# Substitutions in a minibinder against an Acaryochloris marina TPR domain protein

The target was a putative TPR domain protein from Acaryochloris marina.

Target sequence: MRSFLEIALDKAIELDPDYVIAYFRRGTARLNLKEYPKTIADLNKVIELDPEFAAAYVSRGISYTYLMKYSRAFSDYNKAIELNREFAAAYAIRRATYVLIGNLTQGKQDIQTAAQLFKQQNIPEGYEMTINFLKQLEFSR

Starting binder: DPLGDPKPRAFSQFAIYQAIKAIAEYFKKNGTPKQQKLGEALDKLLENYAEKVQKEFLKFLAE

Co-folded model of the target and the binder:
């Protein structure tokens, strides 16, 4: 059963097939529902319409990470950081993906950069998740 | 001026939540025993934020 929100976004896109934000919101809603191929299709449309939409690269990268397409995921995270060097989540996610593929040494600066940015931007839950993730990594060594 | 707009905050929280969740799910299913323990610890970490992250994310999507 499709959510009320997804139905509304479908109608918005039907009315305006170039509505970038509607594709982005539908794509990230689909990511939340674990519909990774559909997420990627929507975010491909976002990037086609606005190649500098940093958040779209992050969402597509997360979808690639869930699909174990790690090279494509890194490319997207790197692009998101290139487009917005203050994108706290992108740094944290790049570090997290290095951990996932077994590279515990790369991206160490990324997680500290993410924590600093979350704090500066007053995103306390992001900061807390970042710090606690780092703590879990150190405990597991 | 901070990006005090709730939209960037909600997405940023959602994004890191999802990244940690991906690690937790993969390690629990496919990891060594040490990685499985880490995956379980990460799931427990995420439980502390799940309700707020989800609630704020749904508000972000409804705008």
């Amino acid at each position: 059963m499709r959510s009320f929100l997804e139905i509304a976004l479908d109608k918005a896109i039907e009315l305006d097939p170039d509505y970038v934000i509607a594709y982005f919101r539908r794509g990230t809603a689909r990511l939340n529902l674990k519909e990774y191929p559909k997420t990627i299709a929507d975010l491909n449309k976002v990037i086609e319409l606005d190649p500098e939409f940093a958040a779209a690269y992050v969402s597509r990268g997360i979808s690639y990470t869930y699909l174990m397409k790690y090279s494509r995921a890194f490319s997207d995270y790197n692009k998101a950081i290139e487009l917005n060097r203050e994108f706290a989540a992108a740094y944290a996610i790049r570090r997290a993906t290095y951990v996932l593929i077994g590279n515990l040494t790369q991206g160490k600066q990324d997680i500290q950069t993410a924590a600093q940015l979350f704090k500066q931007q007053n995103i306390p839950e992001g900061y807390e998740m970042t710090i606690n993730f780092l703590k879990q990594l150190e405990f597991s060594r | 001026d901070p990006l005090g707009d709730p939209k960037p905050r909600a997405f940023s929280q959602f994004a890191i939540y999802q990244a940690i969740k991906a690690i937790a799910e993969y390690f629990k299913k496919n990891g060594t025993p040490k990685q499985q323990k880490l995956g379980e610890a990460l799931d427990k970490l995420l439980e502390n934020y799940a309700e707020k992250v989800q609630k704020e994310f749904l508000k972000f999507l409804a705008e």

All structures and outcomes here came from computed predictions, not from measurements of binding.

## S12Q

The first candidate carried S12Q in binder helix 1, where the serine grazed target F87, A89, F118 and I123. Given S12Q, the model expected improved binding, and the candidate became the incumbent.

Glutamine packed against all of those residues and hydrogen-bonded to target Q121 and the backbone of A88 and A89. Its longer side chain probably filled spare room while bringing an amide within reach of polar partners.

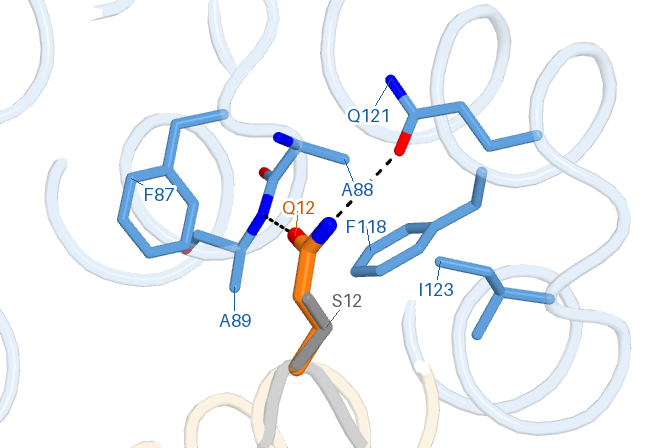
S12Q is shown among target F87, A88, A89, F118, Q121 and I123, with the old side chain gray, the new one orange and target residues blue. Here and below, any dashes link polar atoms that lie close in one sampled model; the text goes by what most predictions agree on, which may be fewer bonds.

## F27V/A41T

Binder F27, in helix 1, packed against target V99 and L100, while A41 in helix 2 brushed target Q136. Against the incumbent, F27V/A41T lost on predicted affinity and was dropped.

Threonine packed against Q136, but valine scarcely reached L100. Reduced hydrophobic coverage was a plausible cause, though neither substitution was tried alone.

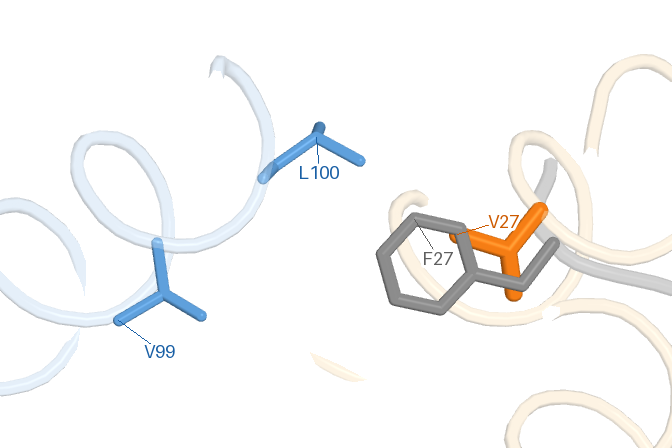
F27V is shown beside target V99 and L100.

## Q13F/E25D

In binder helix 1, Q13 lay against target I123 and E125, and E25 formed a salt bridge with target K34. Introduced into the binder, Q13F/E25D compromised predicted affinity, so the incumbent stayed.

Aspartate kept the salt bridge. Phenylalanine exchanged I123 for target M129, and binder Y49 stopped packing against E125. The ring may have disturbed this partly charged patch.

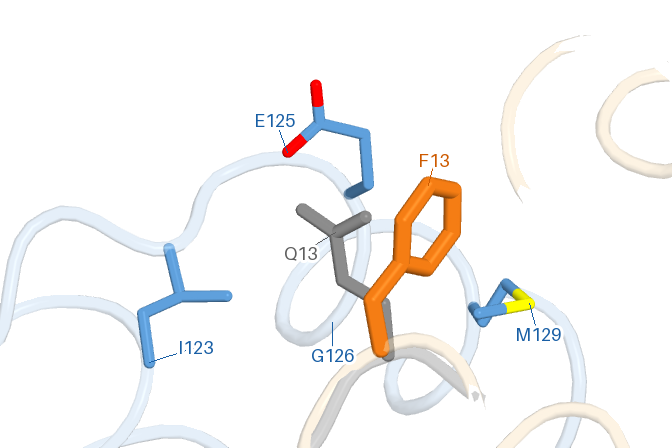
Q13F is shown with target I123, E125, G126 and M129.

## A22S/K34S

Binder A22, in helix 1, rested on target Y66, and binder K34, in helix 2, hydrogen-bonded to the backbone of target S140. Given A22S/K34S, the model expected essentially unaltered binding, and the incumbent was retained.

S22 still packed against Y66, whereas S34 only skimmed S140. The lysine's hydrogen bond appeared dispensable.

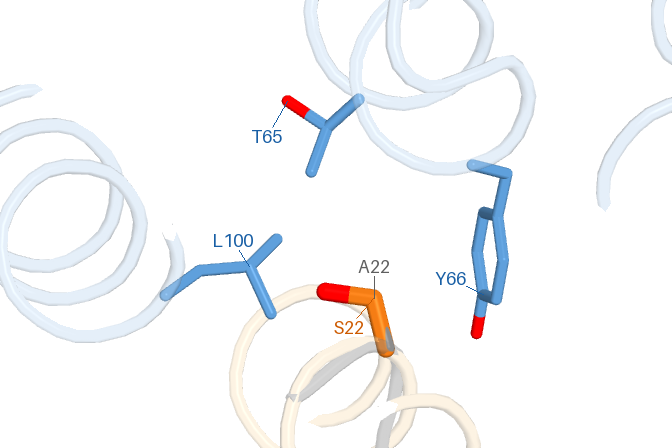
A22S is shown near target T65, Y66 and L100.

## F60L

Binder F60, late in helix 2, packed against target F24. The F60L variant lost to the incumbent on predicted affinity and was set aside.

Leucine left F24 and made only glancing contact with target R25. Hydrophobicity alone was evidently insufficient, and the ring's reach and broad face probably mattered.

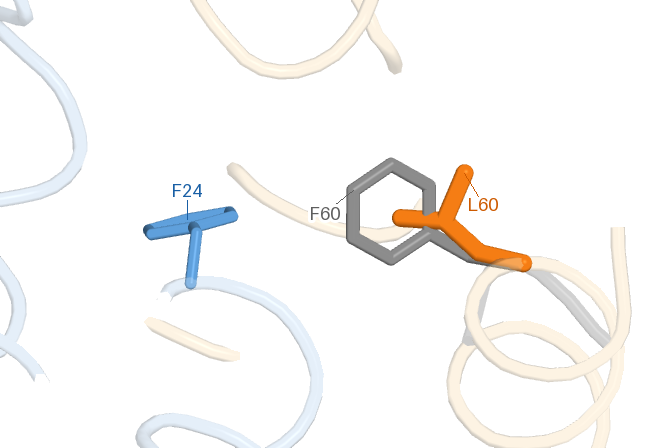
F60L is shown beside target F24.

## L45Y/E63K

Binder L45, in helix 2, packed against target N132, and the terminal E63 made a backbone hydrogen bond to target R25. Introducing L45Y/E63K weakened predicted affinity, and neither was kept.

K63 preserved the backbone bond. Tyrosine packed against target E128, M129 and N132 and hydrogen-bonded to the E128 backbone, but binder Y49 lost its E128 packing and its bond to N132. The new ring may have competed with its neighbor. Placing lysine near R25 could also have been unfavorable.

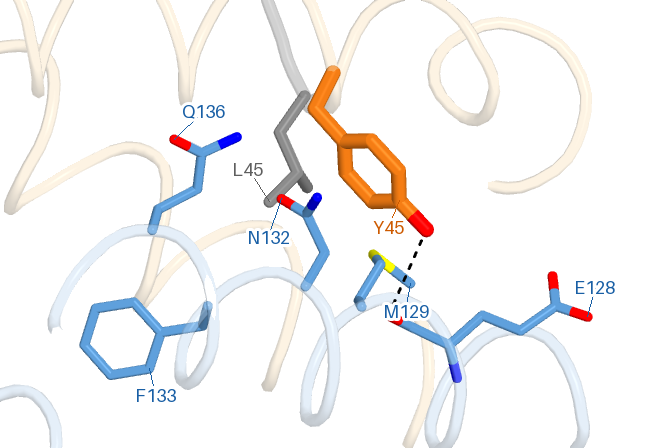
L45Y is shown with target E128, M129, N132, F133 and Q136.

## G4Y/K52E

Binder G4, in the opening loop, made a backbone hydrogen bond to target N84. K52, in helix 2, packed against target E125 and formed a salt bridge with it. Given G4Y/K52E, the model expected diminished binding, so the candidate was discarded.

Tyrosine found no stable contact, and E52 put a negative charge beside E125. Repulsion and the lost loop bond could both have contributed.

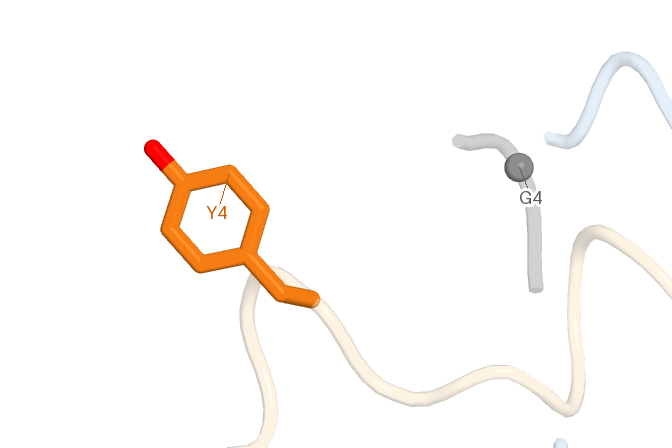
G4Y is shown with the old binder laid onto the new pose and no target residue near enough to draw.

## L42N

Binder L42, in helix 2, packed against target F133 and Q136. Against the incumbent, L42N lost on predicted affinity and went no further.

Asparagine kept only the F133 contact, and binder F27 lost target V99. Although binder A41 and L45 picked up Q136, a polar amide was probably a poor replacement for leucine against an aromatic ring.

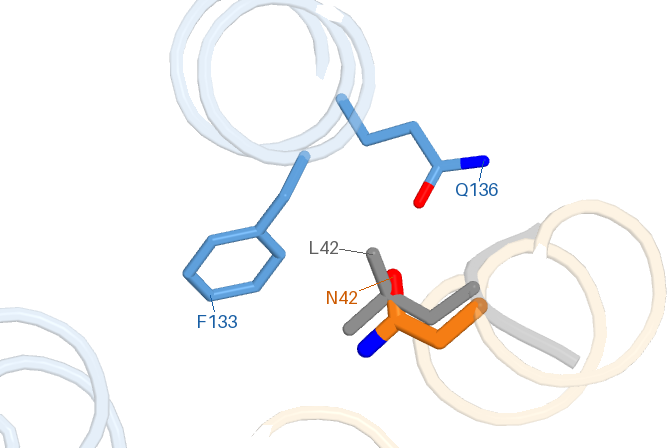
L42N is shown against target F133 and Q136.

## L46E/K52H

In binder helix 2, L46 lightly touched target M129, and K52 was paired with target E125. Introduced together, L46E/K52H severely compromised predicted affinity, and the incumbent stood.

Histidine packed against E125 without a salt bridge, glutamate had no lasting target contact, and binder Y17 lost M129. A charge at position 46 may also have upset packing between the binder's helices, but the two effects could not be separated.

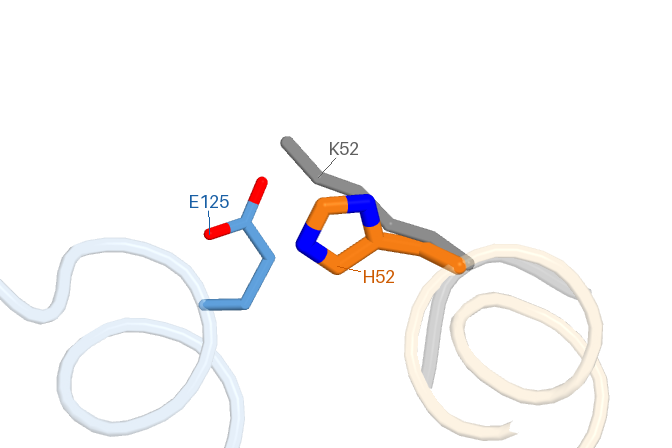
K52H is shown beside target E125.

## Q18M/K34E

Binder Q18, in helix 1, packed against target I62 and hydrogen-bonded to Y66 through both side chain and backbone. Binder K34 bonded to the target S140 backbone. Given Q18M/K34E, the model expected about the same binding, so the incumbent remained.

Methionine kept the backbone bond and packed against target L31 and Y66, perhaps offsetting the lost polar contact. E34 merely brushed target S140 and R141, again suggesting that lysine added little.

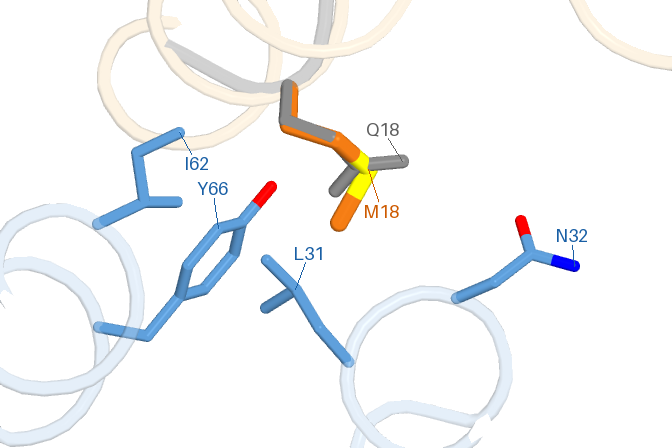
Q18M is shown among target L31, N32, I62 and Y66.

## I16L/I23V

In binder helix 1, I16 packed against target A92, F118, M129 and T130, and I23 against target A96, L100 and F133. The I16L/I23V variant won on predicted affinity and replaced the incumbent.

Leucine contacted F118, G126 and M129, valine kept A96 and L100, and binder A22 gained a backbone hydrogen bond to target Y66. Packing was otherwise sparser, so the contacts did not readily explain the gain. The helix may have seated more comfortably.

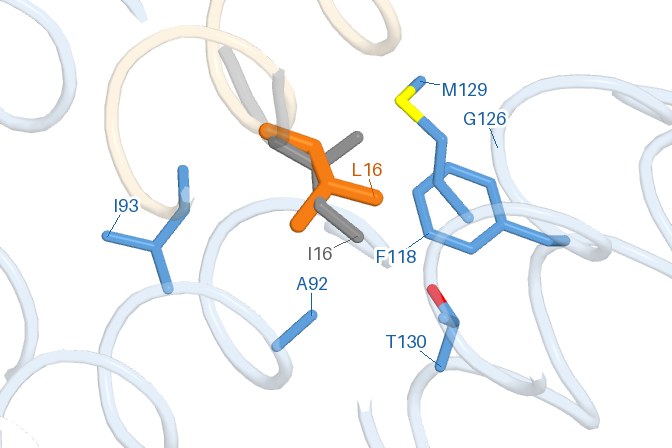
I16L is shown with target A92, I93, F118, G126, M129 and T130.

## F27M/F57Y

Binder F27 covered target V99 and L100, while F57 in helix 2 packed against target T28 and N32. Introduced into the binder, F27M/F57Y lowered predicted affinity and was not adopted.

Methionine retained only V99. Tyrosine packed against and hydrogen-bonded to T28 but left N32. The added bond apparently did not repay the packing lost across both sites.

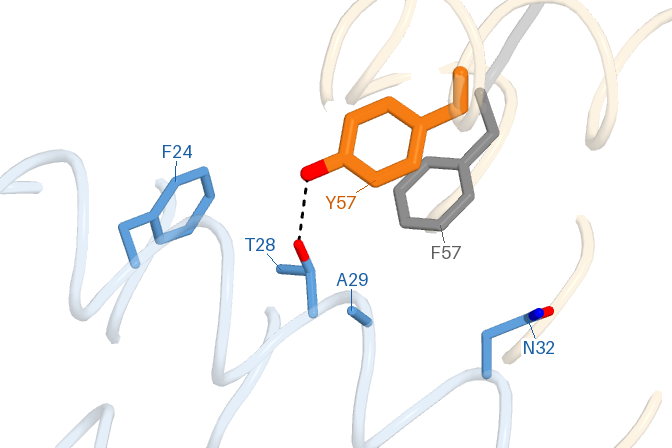
F57Y is shown near target F24, T28, A29 and N32.

## R9P/A19G

Binder R9, at the start of helix 1, packed against target I123, and A19, farther along, against target I93. Given R9P/A19G, the model expected improved binding, and this candidate became the incumbent.

Proline kept I123, while glycine only grazed target I93 and A96. In the opening loop, binder D1 gained packing with target F53 and a hydrogen bond to the A54 backbone, and binder P6 reached target Q121. Proline suits helix starts and may have organized the loop, although glycine could also have let the helix settle closer.

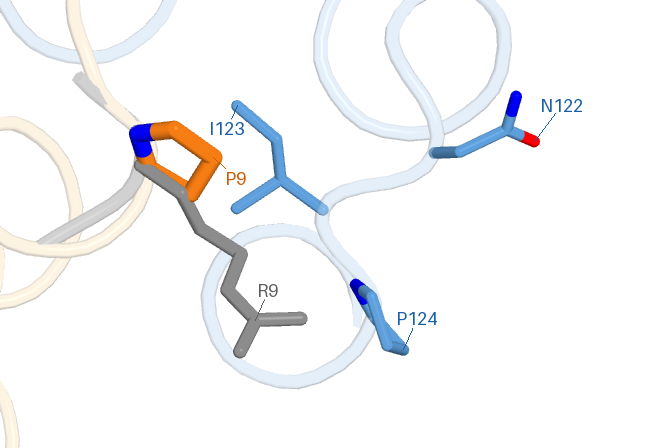
R9P is shown beside target N122, I123 and P124.

## P9K/Q12S

In binder helix 1, P9 lay on target I123, while Q12 packed against target F87, A89 and F118 and hydrogen-bonded to A88, A89 and Q121. Against the incumbent, P9K/Q12S lost on predicted affinity and was rejected.

Lysine kept I123, but serine gave up the hydrogen bonds and close packing, reversing the earlier S12Q gain. The binder's opening loop also lost packing against target F53 and F24, possibly because proline no longer constrained it.

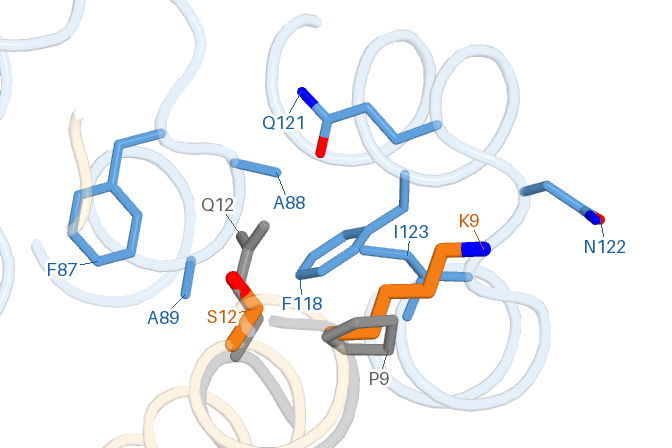
P9K/Q12S is shown with target F87, A88, A89, F118, Q121 and I123.

## V23A

Binder V23, in helix 1, packed against target A96 and L100. Introducing V23A roughly conserved predicted affinity, and the incumbent kept its valine.

Alanine still touched L100. Losing A96 had little apparent cost, suggesting that this position did not need bulk.

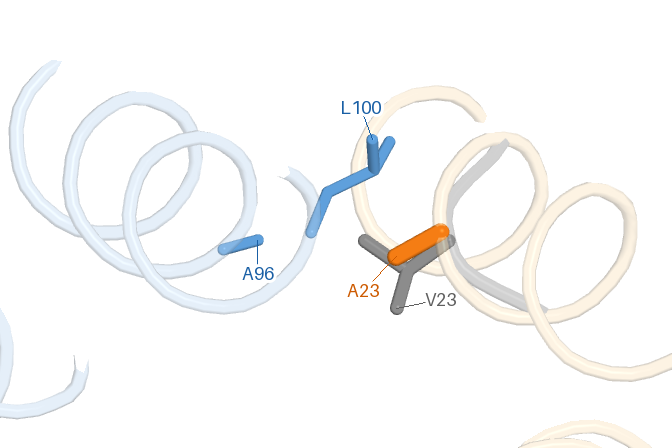
V23A is shown beside target A96 and L100.

## A15L/Y26Q

In binder helix 1, A15 sat lightly against target V58, I62, A89 and I93, and Y26 packed against target M68 and L100. Given A15L/Y26Q, the model expected greatly diminished binding, and both were abandoned.

Leucine packed against target V58, S59, I62 and F87. Glutamine kept L100 and bonded to the target Y66 backbone but lost M68, and the binder's opening loop let go of target F53 and A54. Crowding at position 15, loss of the ring at 26, or both could have been responsible.

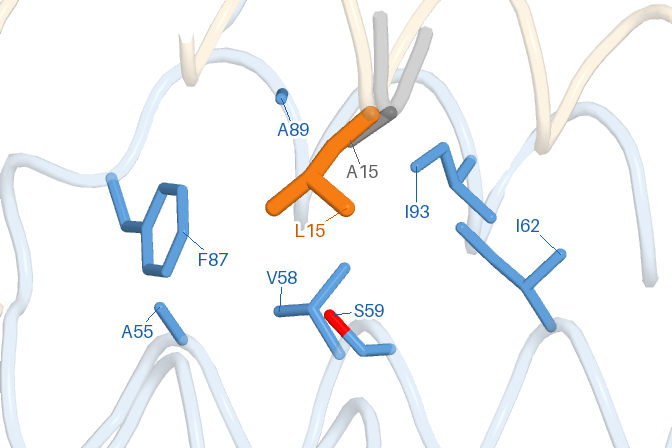
A15L is shown among target V58, S59, I62, F87, A89 and I93.

## V53W/F57Q

In binder helix 2, V53 brushed target M129, and F57 lay against target T28 and N32. The V53W/F57Q variant lost heavily on predicted affinity, leaving the incumbent in place.

Tryptophan packed against M129, while glutamine contacted and hydrogen-bonded to N32 but left T28. Loop contacts with target F24, F53 and N84 also disappeared. The bulky indole may have shifted the binder, compounding the loss of phenylalanine.

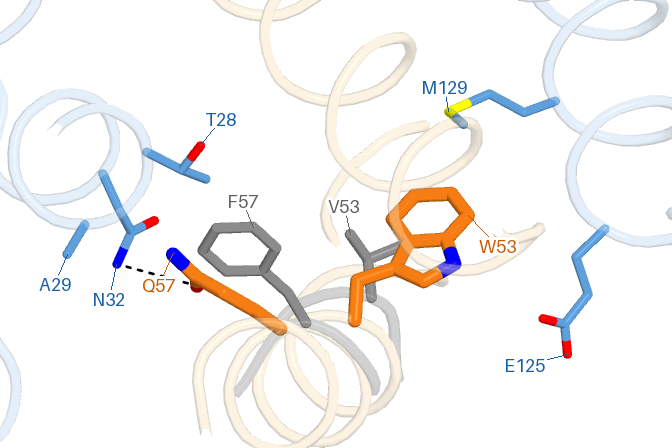
V53W/F57Q is shown with target T28, A29, N32, E125 and M129.

## F14H/F57S

Binder F14, in helix 1, packed against target L31 and N32, and F57 against target T28 and N32. Introduced into the binder, F14H/F57S compromised predicted affinity and was not carried forward.

Histidine hydrogen-bonded to N32 but lost the packing, and serine scarcely reached N32. This stretch of target helix seemed to prefer broad nonpolar faces to polar partners.

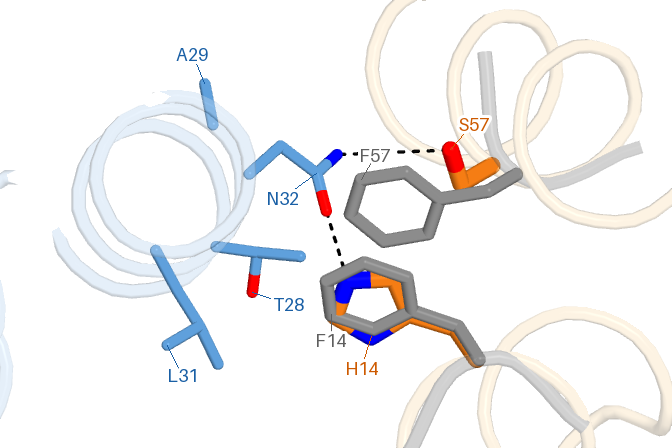
F14H/F57S is shown near target T28, A29, L31 and N32.

## The final design

The best design combined R9P, S12Q, I16L, A19G and I23V. It was predicted to bind far better than the starting binder, with a confidently modelled interface.

Final binder: DPLGDPKPPAFQQFALYQGIKAVAEYFKKNGTPKQQKLGEALDKLLENYAEKVQKEFLKFLAE

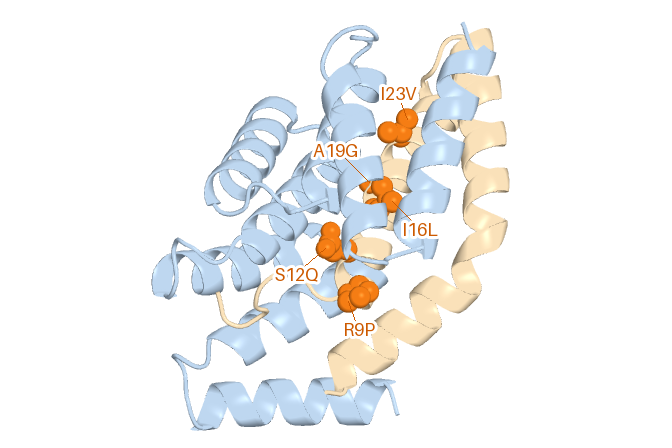
The whole final complex is shown with the target pale blue, the binder pale orange and side chains that differ from the start as orange spheres.

## What the predictions favor for this target

The clearest single-substitution evidence favored three binder residues: Q12, bonding to target A88, A89 and Q121; leucine at 42, against target F133 and Q136; and phenylalanine at 60, against target F24.

Paired substitutions gave less certain support to binder P9 with G19, L16 with V23, and a small residue at 15. They also favored binder Y26 and F27 over the target's M68, V99 and L100 patch, F14 and F57 around target N32, and a positive K52 beside target E125. Binder F11 and Y49 packed extensively but were never varied. Positions 18, 22, 23 and 34 appeared tolerant of the replacements tried.

The predictions argued against trading aromatic packing for a hydrogen bond, placing an acidic residue at binder position 46 or 52, or adding bulk at 15, 45 or 53, though each was tried only alongside another change. New local contacts often came with losses elsewhere, so the favored binder kept its helices snug and its opening loop against the target.